User: An arginine on a helix of the target, a bacterial M67 family metallopeptidase, meets both CDR1 and CDR2 of my nanobody.

Target: MLRMPQTIYCDMVDHSREGFPLEVCGILGGKDSTISAIYRMTNADASDKHFKMNPREHGDVMADLWRRGLEMVAFYHSHPAGPPYPSTEDIRLAFYPDVITVIVSLHEPDRPLAQAFFIRGGLVEEVEIQLLRD

Starting nanobody: EVQLQASGGGLVQAGGSLRLSCAASRSVSSFEYSGWYRQAPGKQRELVASIDDDDDTDYPDSVKGRFAISRDNAENTVYLQMNSLKPEDTAVYYCNTLTDNFRFFWGQGTQVTVSS

Folding the sequences together gives this model.
């Protein structure tokens, strides 16, 4: 289960909408699968079909998480035209079995939908997103 | 899976030097980013050096001009040269690195103690 404050969920969706039609990406930080931080990242690929985090930005986020006593709980990225499910490329490039992948689909831009997954050894396991009132 | 071994800590007198090493357990195609961090008792955790894939480095003012990060891809190792050490540099030092599959790996801490 991934516990996410409603304000962070909205920030993630807003980021995804602002980047349309390009994929955006980011990091969700927290503890014990409870999210308390969001970091909007630059998609180094500038693409509507894939993403790569800028290494300097990624390192700076890791330093901030470490300073705050938080961990990287999840990556997120958007699918501007695809479903909220990992693509074949997402599965092939999932090198973090213990980090959650959150995908925000804008296939219907007026109805964004986010889903979360563990991706381990080519296998996709759904993770429930629980929104927290704040 | 890449593992990082941090070493080179110890006791040194003020004004002295130490070189920390952070060695990867296997060859990687690139170190996209590496960082050295420290935490002293009662103080906040802080980044003390970083190097990216363009060899751009960054340092906070507290160590700038005294600390230098470098890497040796042939040895799969990142170094932190610490010169003109002060007692306030006493801390546990940690390294991390980002590989070309965008995963960070952390080394265990190594203690640096600077006596006055």
């Amino acid at each position: 289960m991934l516990r996410m404050p409603q304000t962070i969920y909205c920030d993630m969706v807003d980021h995804s909408r602002e980047g349309f039609p390009l994929e955006v990406c980011g990091i969700l930080g927290g503890k014990d699968s409870t999210i308390s931080a969001i970091y909007r990242m630059t998609n180094a690929d500038a693409s509507d079909k894939h993403f790569k985090m800028n290494p300097r930005e990624h390192g700076d986020v890791m330093a901030d998480l470490w300073r705050r006593g938080l961990e990287m709980v999840a990556f997120y990225h958007s699918h501007p035209a695809g479903p909220p499910y990992p693509s074949t490329e997402d599965i092939r490039l999932a090198f973090y079995p213990d980090v959650i992948t959150v995908i925000v689909s804008l296939h219907e831009p007026d109805r964004p939908l986010a889903q979360a997954f563990f991706i381990r050894g080519g296998l996709v396991e759904e993770v429930e997103i629980q929104l927290l009132r704040d | 899976e890449v593992q990082l071994q941090a070493s080179g800590g110890g006791l040194v007198q003020a004004g002295g030097s130490l070189r920390l090493s952070c060695a990867a357990s296997r060859s990687v195609s690139s170190f996209e980013y590496s960082g050295w961090y420290r935490q002293a008792p009662g103080k906040q955790r802080e980044l003390v050096a970083s190097i990216d894939d363009d060899d751009d480095t960054d340092y906070p003012d507290s160590v700038k001009g005294r600390f230098a990060i470098s890497r040796d891809n042939a040895e799969n190792t990142v170094y932190l040269q610490m010169n003109s050490l002060k007692p306030e540099d006493t801390a546990v030092y940690y390294c991390n690195t980002l590989t070309d599959n965008f995963r960070f790996f952390w080394g265990q801490g190594t203690q640096v103690t600077v006596s006055s």

How do they fit together?

Advisor: All structures and outcomes here are computed predictions, untested by experiment. That arginine is R56, numbering each chain sequentially rather than by an antibody scheme. The nanobody's CDR3 reaches target H58, M62 and the loop carrying F95 and Y96, while its framework lies against target W66.

User: The first step is Y33->T with R103->L. Binder Y33, in CDR1, rests on target P55, R56 and G59. Binder R103, in CDR3, touches target Y96 and hydrogen-bonds to it through the backbone. Is this predicted to strengthen or weaken binding?

Advisor: To weaken it, so the start remains the working design. The variant cannot be placed reliably on the target, and either mutation could be responsible.

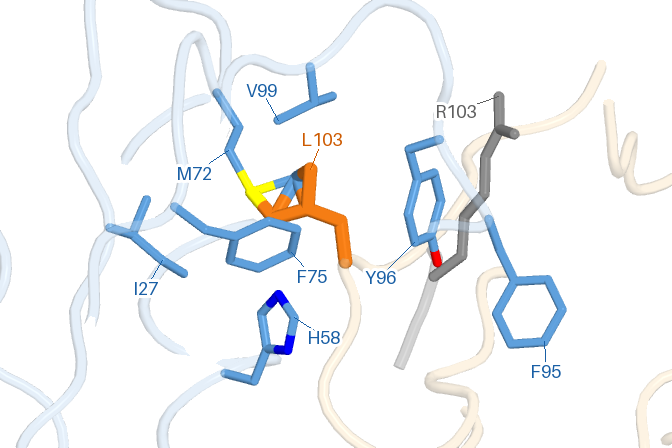
R103->L is shown near target F95 and Y96, with the old side chain gray, the new one orange and target residues blue. The close-ups each come from a single predicted structure, whose polar contacts are dashed; the discussion ignores those that don't recur across predictions.

User: Binder D52, in CDR2, forms a salt bridge with target R56. Does D52->Q strengthen the nanobody's hold?

Advisor: No, predicted binding gets weaker, and D52 stays. No dependable pose emerges, but glutamine is neutral, so losing the charge pairing with arginine is a likely cause.

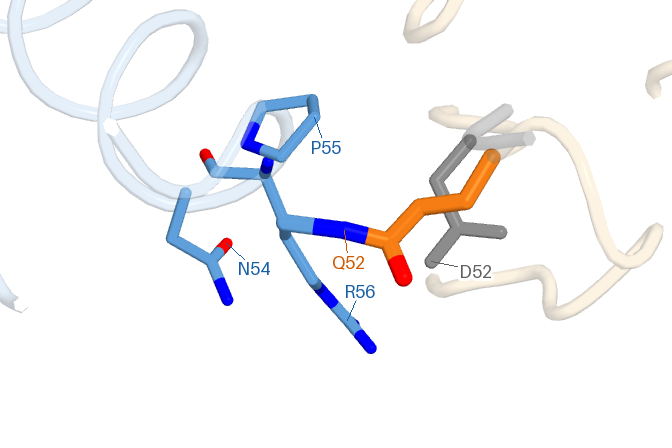
D52->Q is shown beside target N54, P55 and R56.

User: In CDR3, N101 touches target F95, while F104 covers target H58, G59 and M62 and makes a backbone hydrogen bond to Y96. Is N101->I with F104->V predicted to be the better binder?

Advisor: No, predicted worse, and neither is kept. Its placement is uncertain. Valine may be too small to cover the helix as the ring does, though the mutations are not separated.

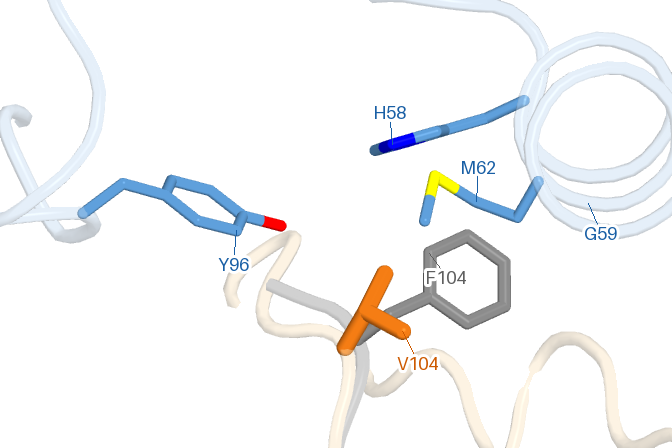
F104->V is shown with target H58, G59, M62 and Y96.

User: Next, Y33->F alters the ring over target P55, R56 and G59, and N96->Y replaces a CDR3 residue that grazes target M62. Tell me whether they affect binding.

Advisor: They seem to: predicted binding weakens, so both are dropped. Without a trustworthy pose, the missing hydroxyl at binder position 33 and the added bulk at 96 are both plausible causes.

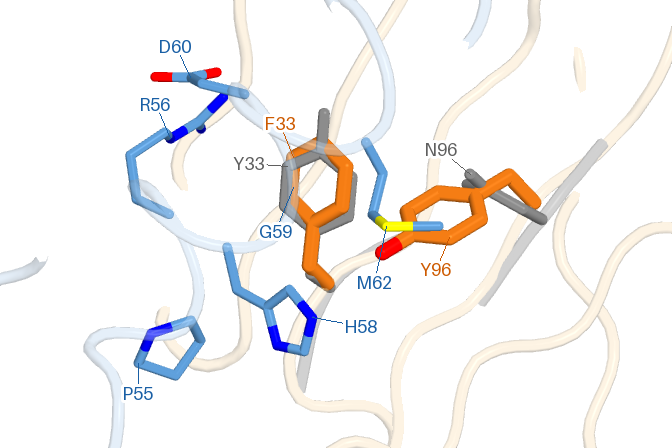
Y33->F and N96->Y are laid onto the earlier design's pose near target R56, G59 and M62.

User: Binder T57, in CDR2, only brushes target R56. Would T57->I bind less well than the working design?

Advisor: No, it is predicted to bind better, and I57 joins the working design. Isoleucine makes equally marginal contact with R56, so the contacts do not explain the gain.

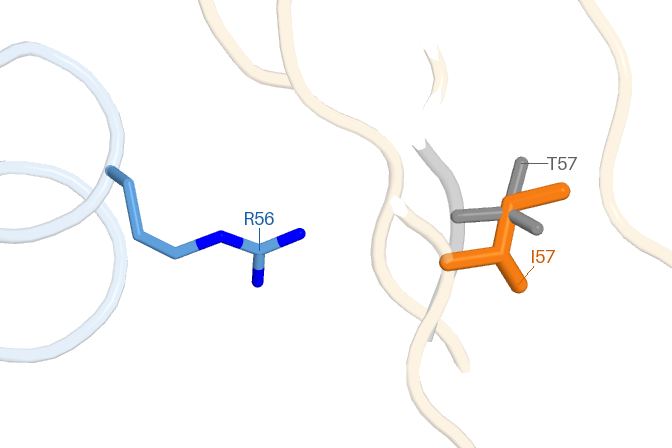
T57->I is shown next to target R56.

User: Binder Y33 now lies against target R56 and G59, and D52 still pairs with that arginine. Does Y33->F with D52->E tighten the hold?

Advisor: No, predicted binding gets far weaker, and the pair is discarded. No clear pose results. Glutamate keeps the charge but is longer, which might misalign the salt bridge. Losing the tyrosine hydroxyl could also be to blame.

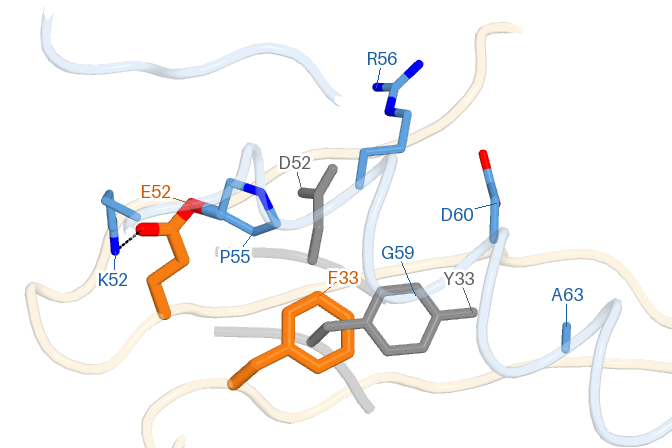
Y33->F and D52->E are shown around target P55, R56, G59 and D60.

User: Binder E32, in CDR1, contacts target P55, and binder N101 contacts target F95. Is E32->D with N101->Q predicted to be the better binder?

Advisor: Yes, predicted far better, and both are carried forward. D32 still meets P55, while Q101 only skims F95. Elsewhere, binder D53 now settles against P55, and binder F102 against F95. The changed side-chain lengths may let neighbors seat more closely, but neither mutation can be credited alone.

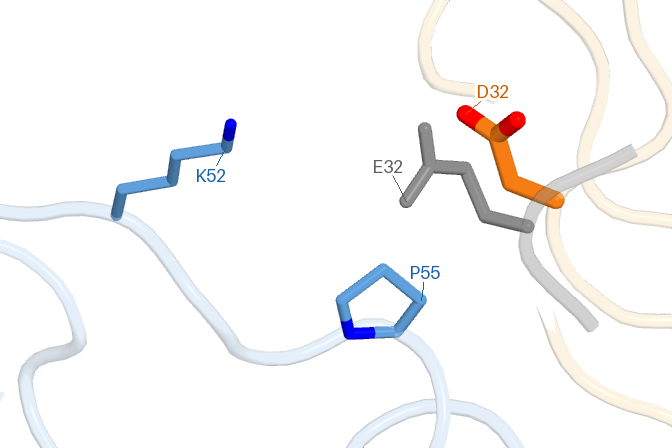
E32->D is shown with target K52 and P55.

User: Binder Y33 covers target R56 and G59. Binder R103 now lies along target F95 and Y96, hydrogen-bonding to the F95 backbone. Tell me whether Y33->K with R103->K affects binding.

Advisor: It seems to: predicted binding weakens sharply, and the working design stands. The contacts cannot be read reliably. Lysine at 33 may repel target R56, while lysine at 103 lacks arginine's flat, hydrogen-bonding guanidinium group.

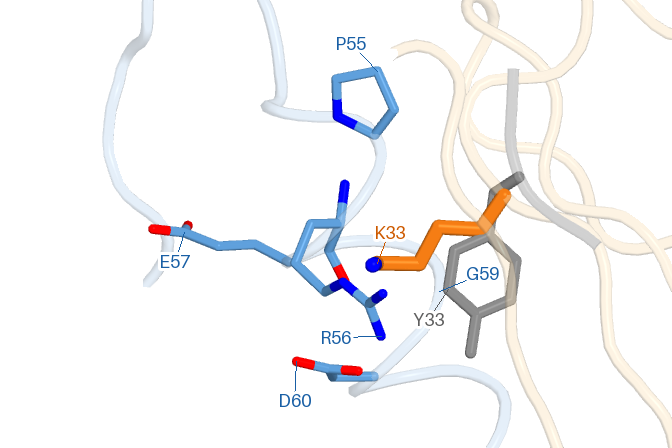
Y33->K is laid onto the earlier design's pose near target R56, G59 and D60.

User: Binder V28, in CDR1, has no consistent target contact, and Q101 skims target F95. Would V28->I with Q101->N bind less well than the working design?

Advisor: Yes, it is expected to, so neither is adopted. N101 also just grazes F95, but binder R103 loses its hydrogen bond to the F95 backbone. Glutamine may help position CDR3, although an effect of I28 cannot be excluded.

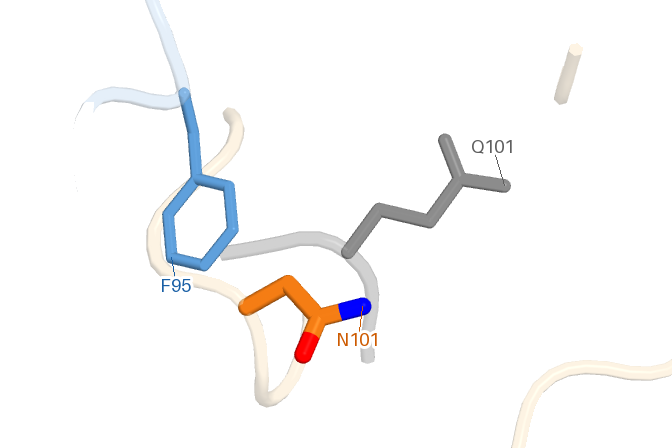
Q101->N is shown beside target F95.

User: The next step, R103->A, removes the side chain that reaches target F95 and Y96. Is it predicted to strengthen or weaken binding?

Advisor: To weaken it, so R103 stays. Alanine touches Y96 and makes a backbone hydrogen bond to it, but neither bonds to F95 nor rests against it. Arginine's reach and hydrogen-bond donors probably help secure this target loop.

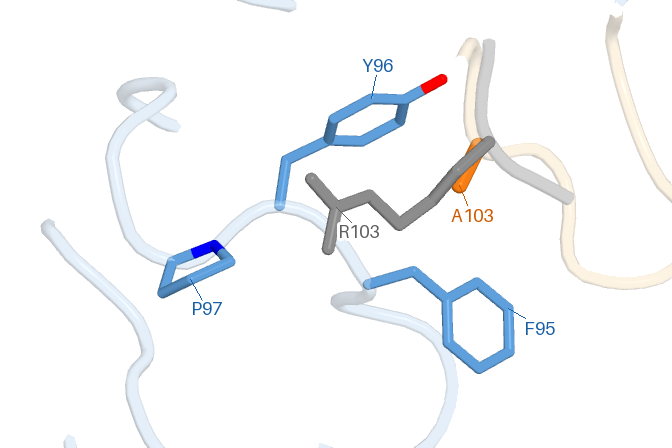
R103->A is shown with target F95, Y96 and P97.

User: Does Y33->I, replacing the ring over target R56 and G59, strengthen the hold?

Advisor: No, computed binding gets much weaker, and tyrosine is retained. The variant has no well-defined pose. Hydrophobicity alone seems insufficient, perhaps because a branched side chain cannot lie flat where glycine leaves the helix exposed.

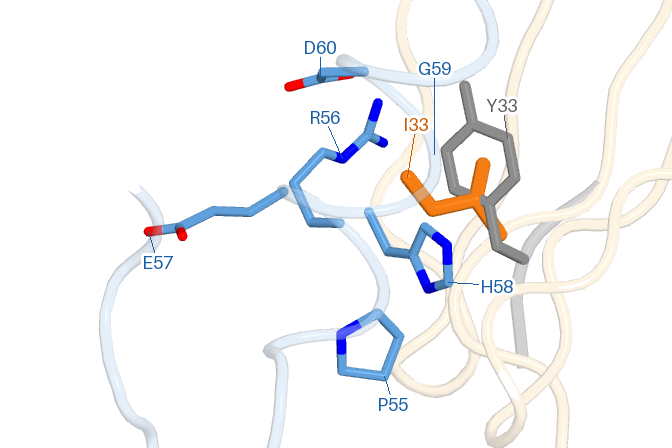
Y33->I is laid onto the earlier design's pose beside target P55, R56 and G59.

User: Is Y33->V, at that same contact with target R56 and G59, predicted to beat the working design?

Advisor: No, predicted far worse, and it is set aside. Its position on the target is also unresolved. Valine is shorter still and probably leaves the same surface uncovered.

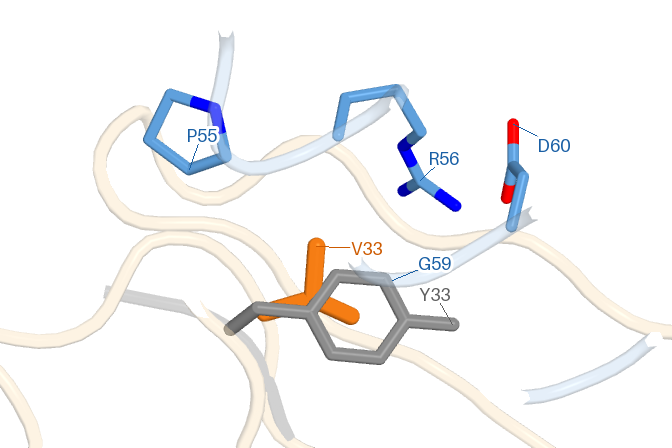
Y33->V is laid onto the earlier design's pose beside target P55, R56, G59 and D60.

User: Y33->W enlarges that ring, and S50->Q lengthens a CDR2 residue that hydrogen-bonds to target R56. Tell me whether the pair affects binding.

Advisor: It seems to: predicted binding falls steeply, and both are rejected. There is no reliable pose to inspect. Either larger side chain might crowd the space around R56.

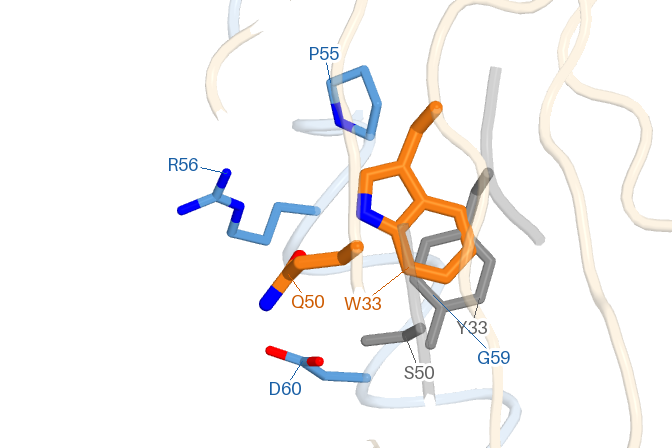
Y33->W and S50->Q are shown with target P55, R56, G59 and D60.

User: Binder F104 sits on target H58, G59 and M62, with its backbone bonded to Y96. Would F104->Y bind less well than the working design?

Advisor: Yes, far less well in the prediction, so F104 remains. The variant finds no convincing placement. Only a hydroxyl is added, which suggests that this spot lacks room or a partner for a polar group.

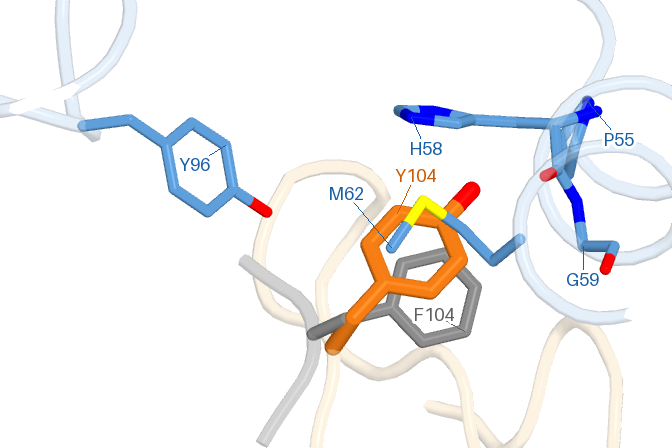
F104->Y is shown among target H58, G59, M62 and Y96.

User: Binder F102, in CDR3, leans on target F95. Is F102->I predicted to strengthen or weaken binding?

Advisor: To strengthen it, and I102 enters the working design. It keeps the F95 contact, while binder Q101 gains a hydrogen bond to target K52 and binder D53 leaves target P55. A smaller hydrophobic side chain may let CDR3 shift enough to form that bond.

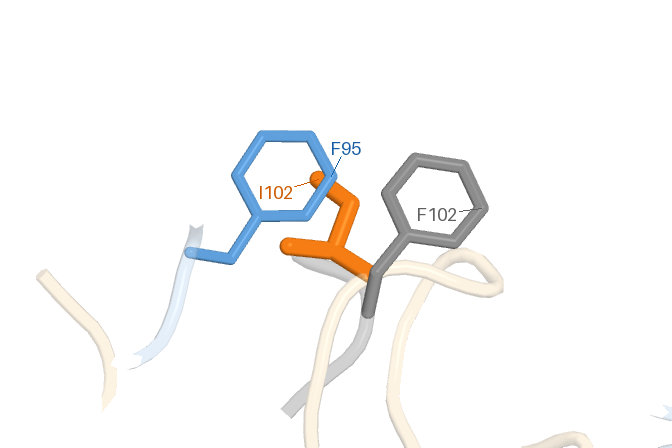
F102->I is shown against target F95.

User: Which design is best overall?

Advisor: The one carrying E32->D, T57->I, N101->Q and F102->I. It is predicted to bind far better than the start, with moderate confidence in the modelled interface.

Final nanobody: EVQLQASGGGLVQAGGSLRLSCAASRSVSSFDYSGWYRQAPGKQRELVASIDDDDDIDYPDSVKGRFAISRDNAENTVYLQMNSLKPEDTAVYYCNTLTDQIRFFWGQGTQVTVSS

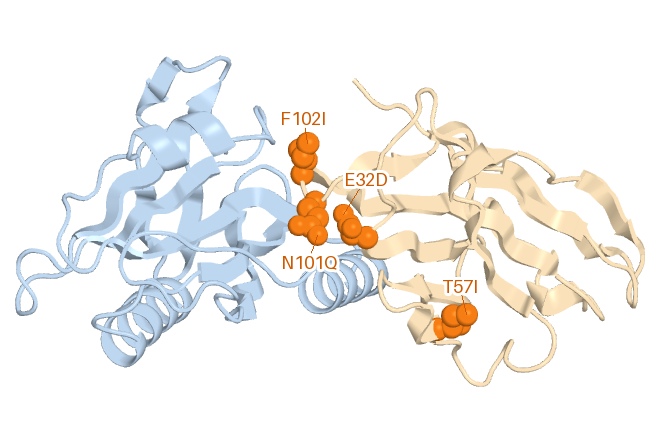
The final complex is shown with the target pale blue, the binder pale orange and the side chains that differ from the start as orange spheres.

User: What does this target want from a binder?

Advisor: The predictions favor surrounding target R56 with binder Y33, a salt bridge from D52, and hydrogen bonds from S50 and the D56 backbone. In CDR3, they favor phenylalanine at 104 over target H58, G59 and M62, arginine at 103 along F95 and Y96, and isoleucine at 102 against F95. Binder D32 and Q101 are favored as a pair, and I57 for unclear reasons. Framework Y37, R45, Y94 and W106 gather around target W66, though no step tests them.

The predictions argue against branched aliphatic residues at binder position 33, a hydroxyl on the ring at 104, neutral glutamine at 52 and trimming 103 to alanine. Even conservative swaps deserve caution: every variant that replaces Y33 or F104, alone or in combination, is predicted to bind less well.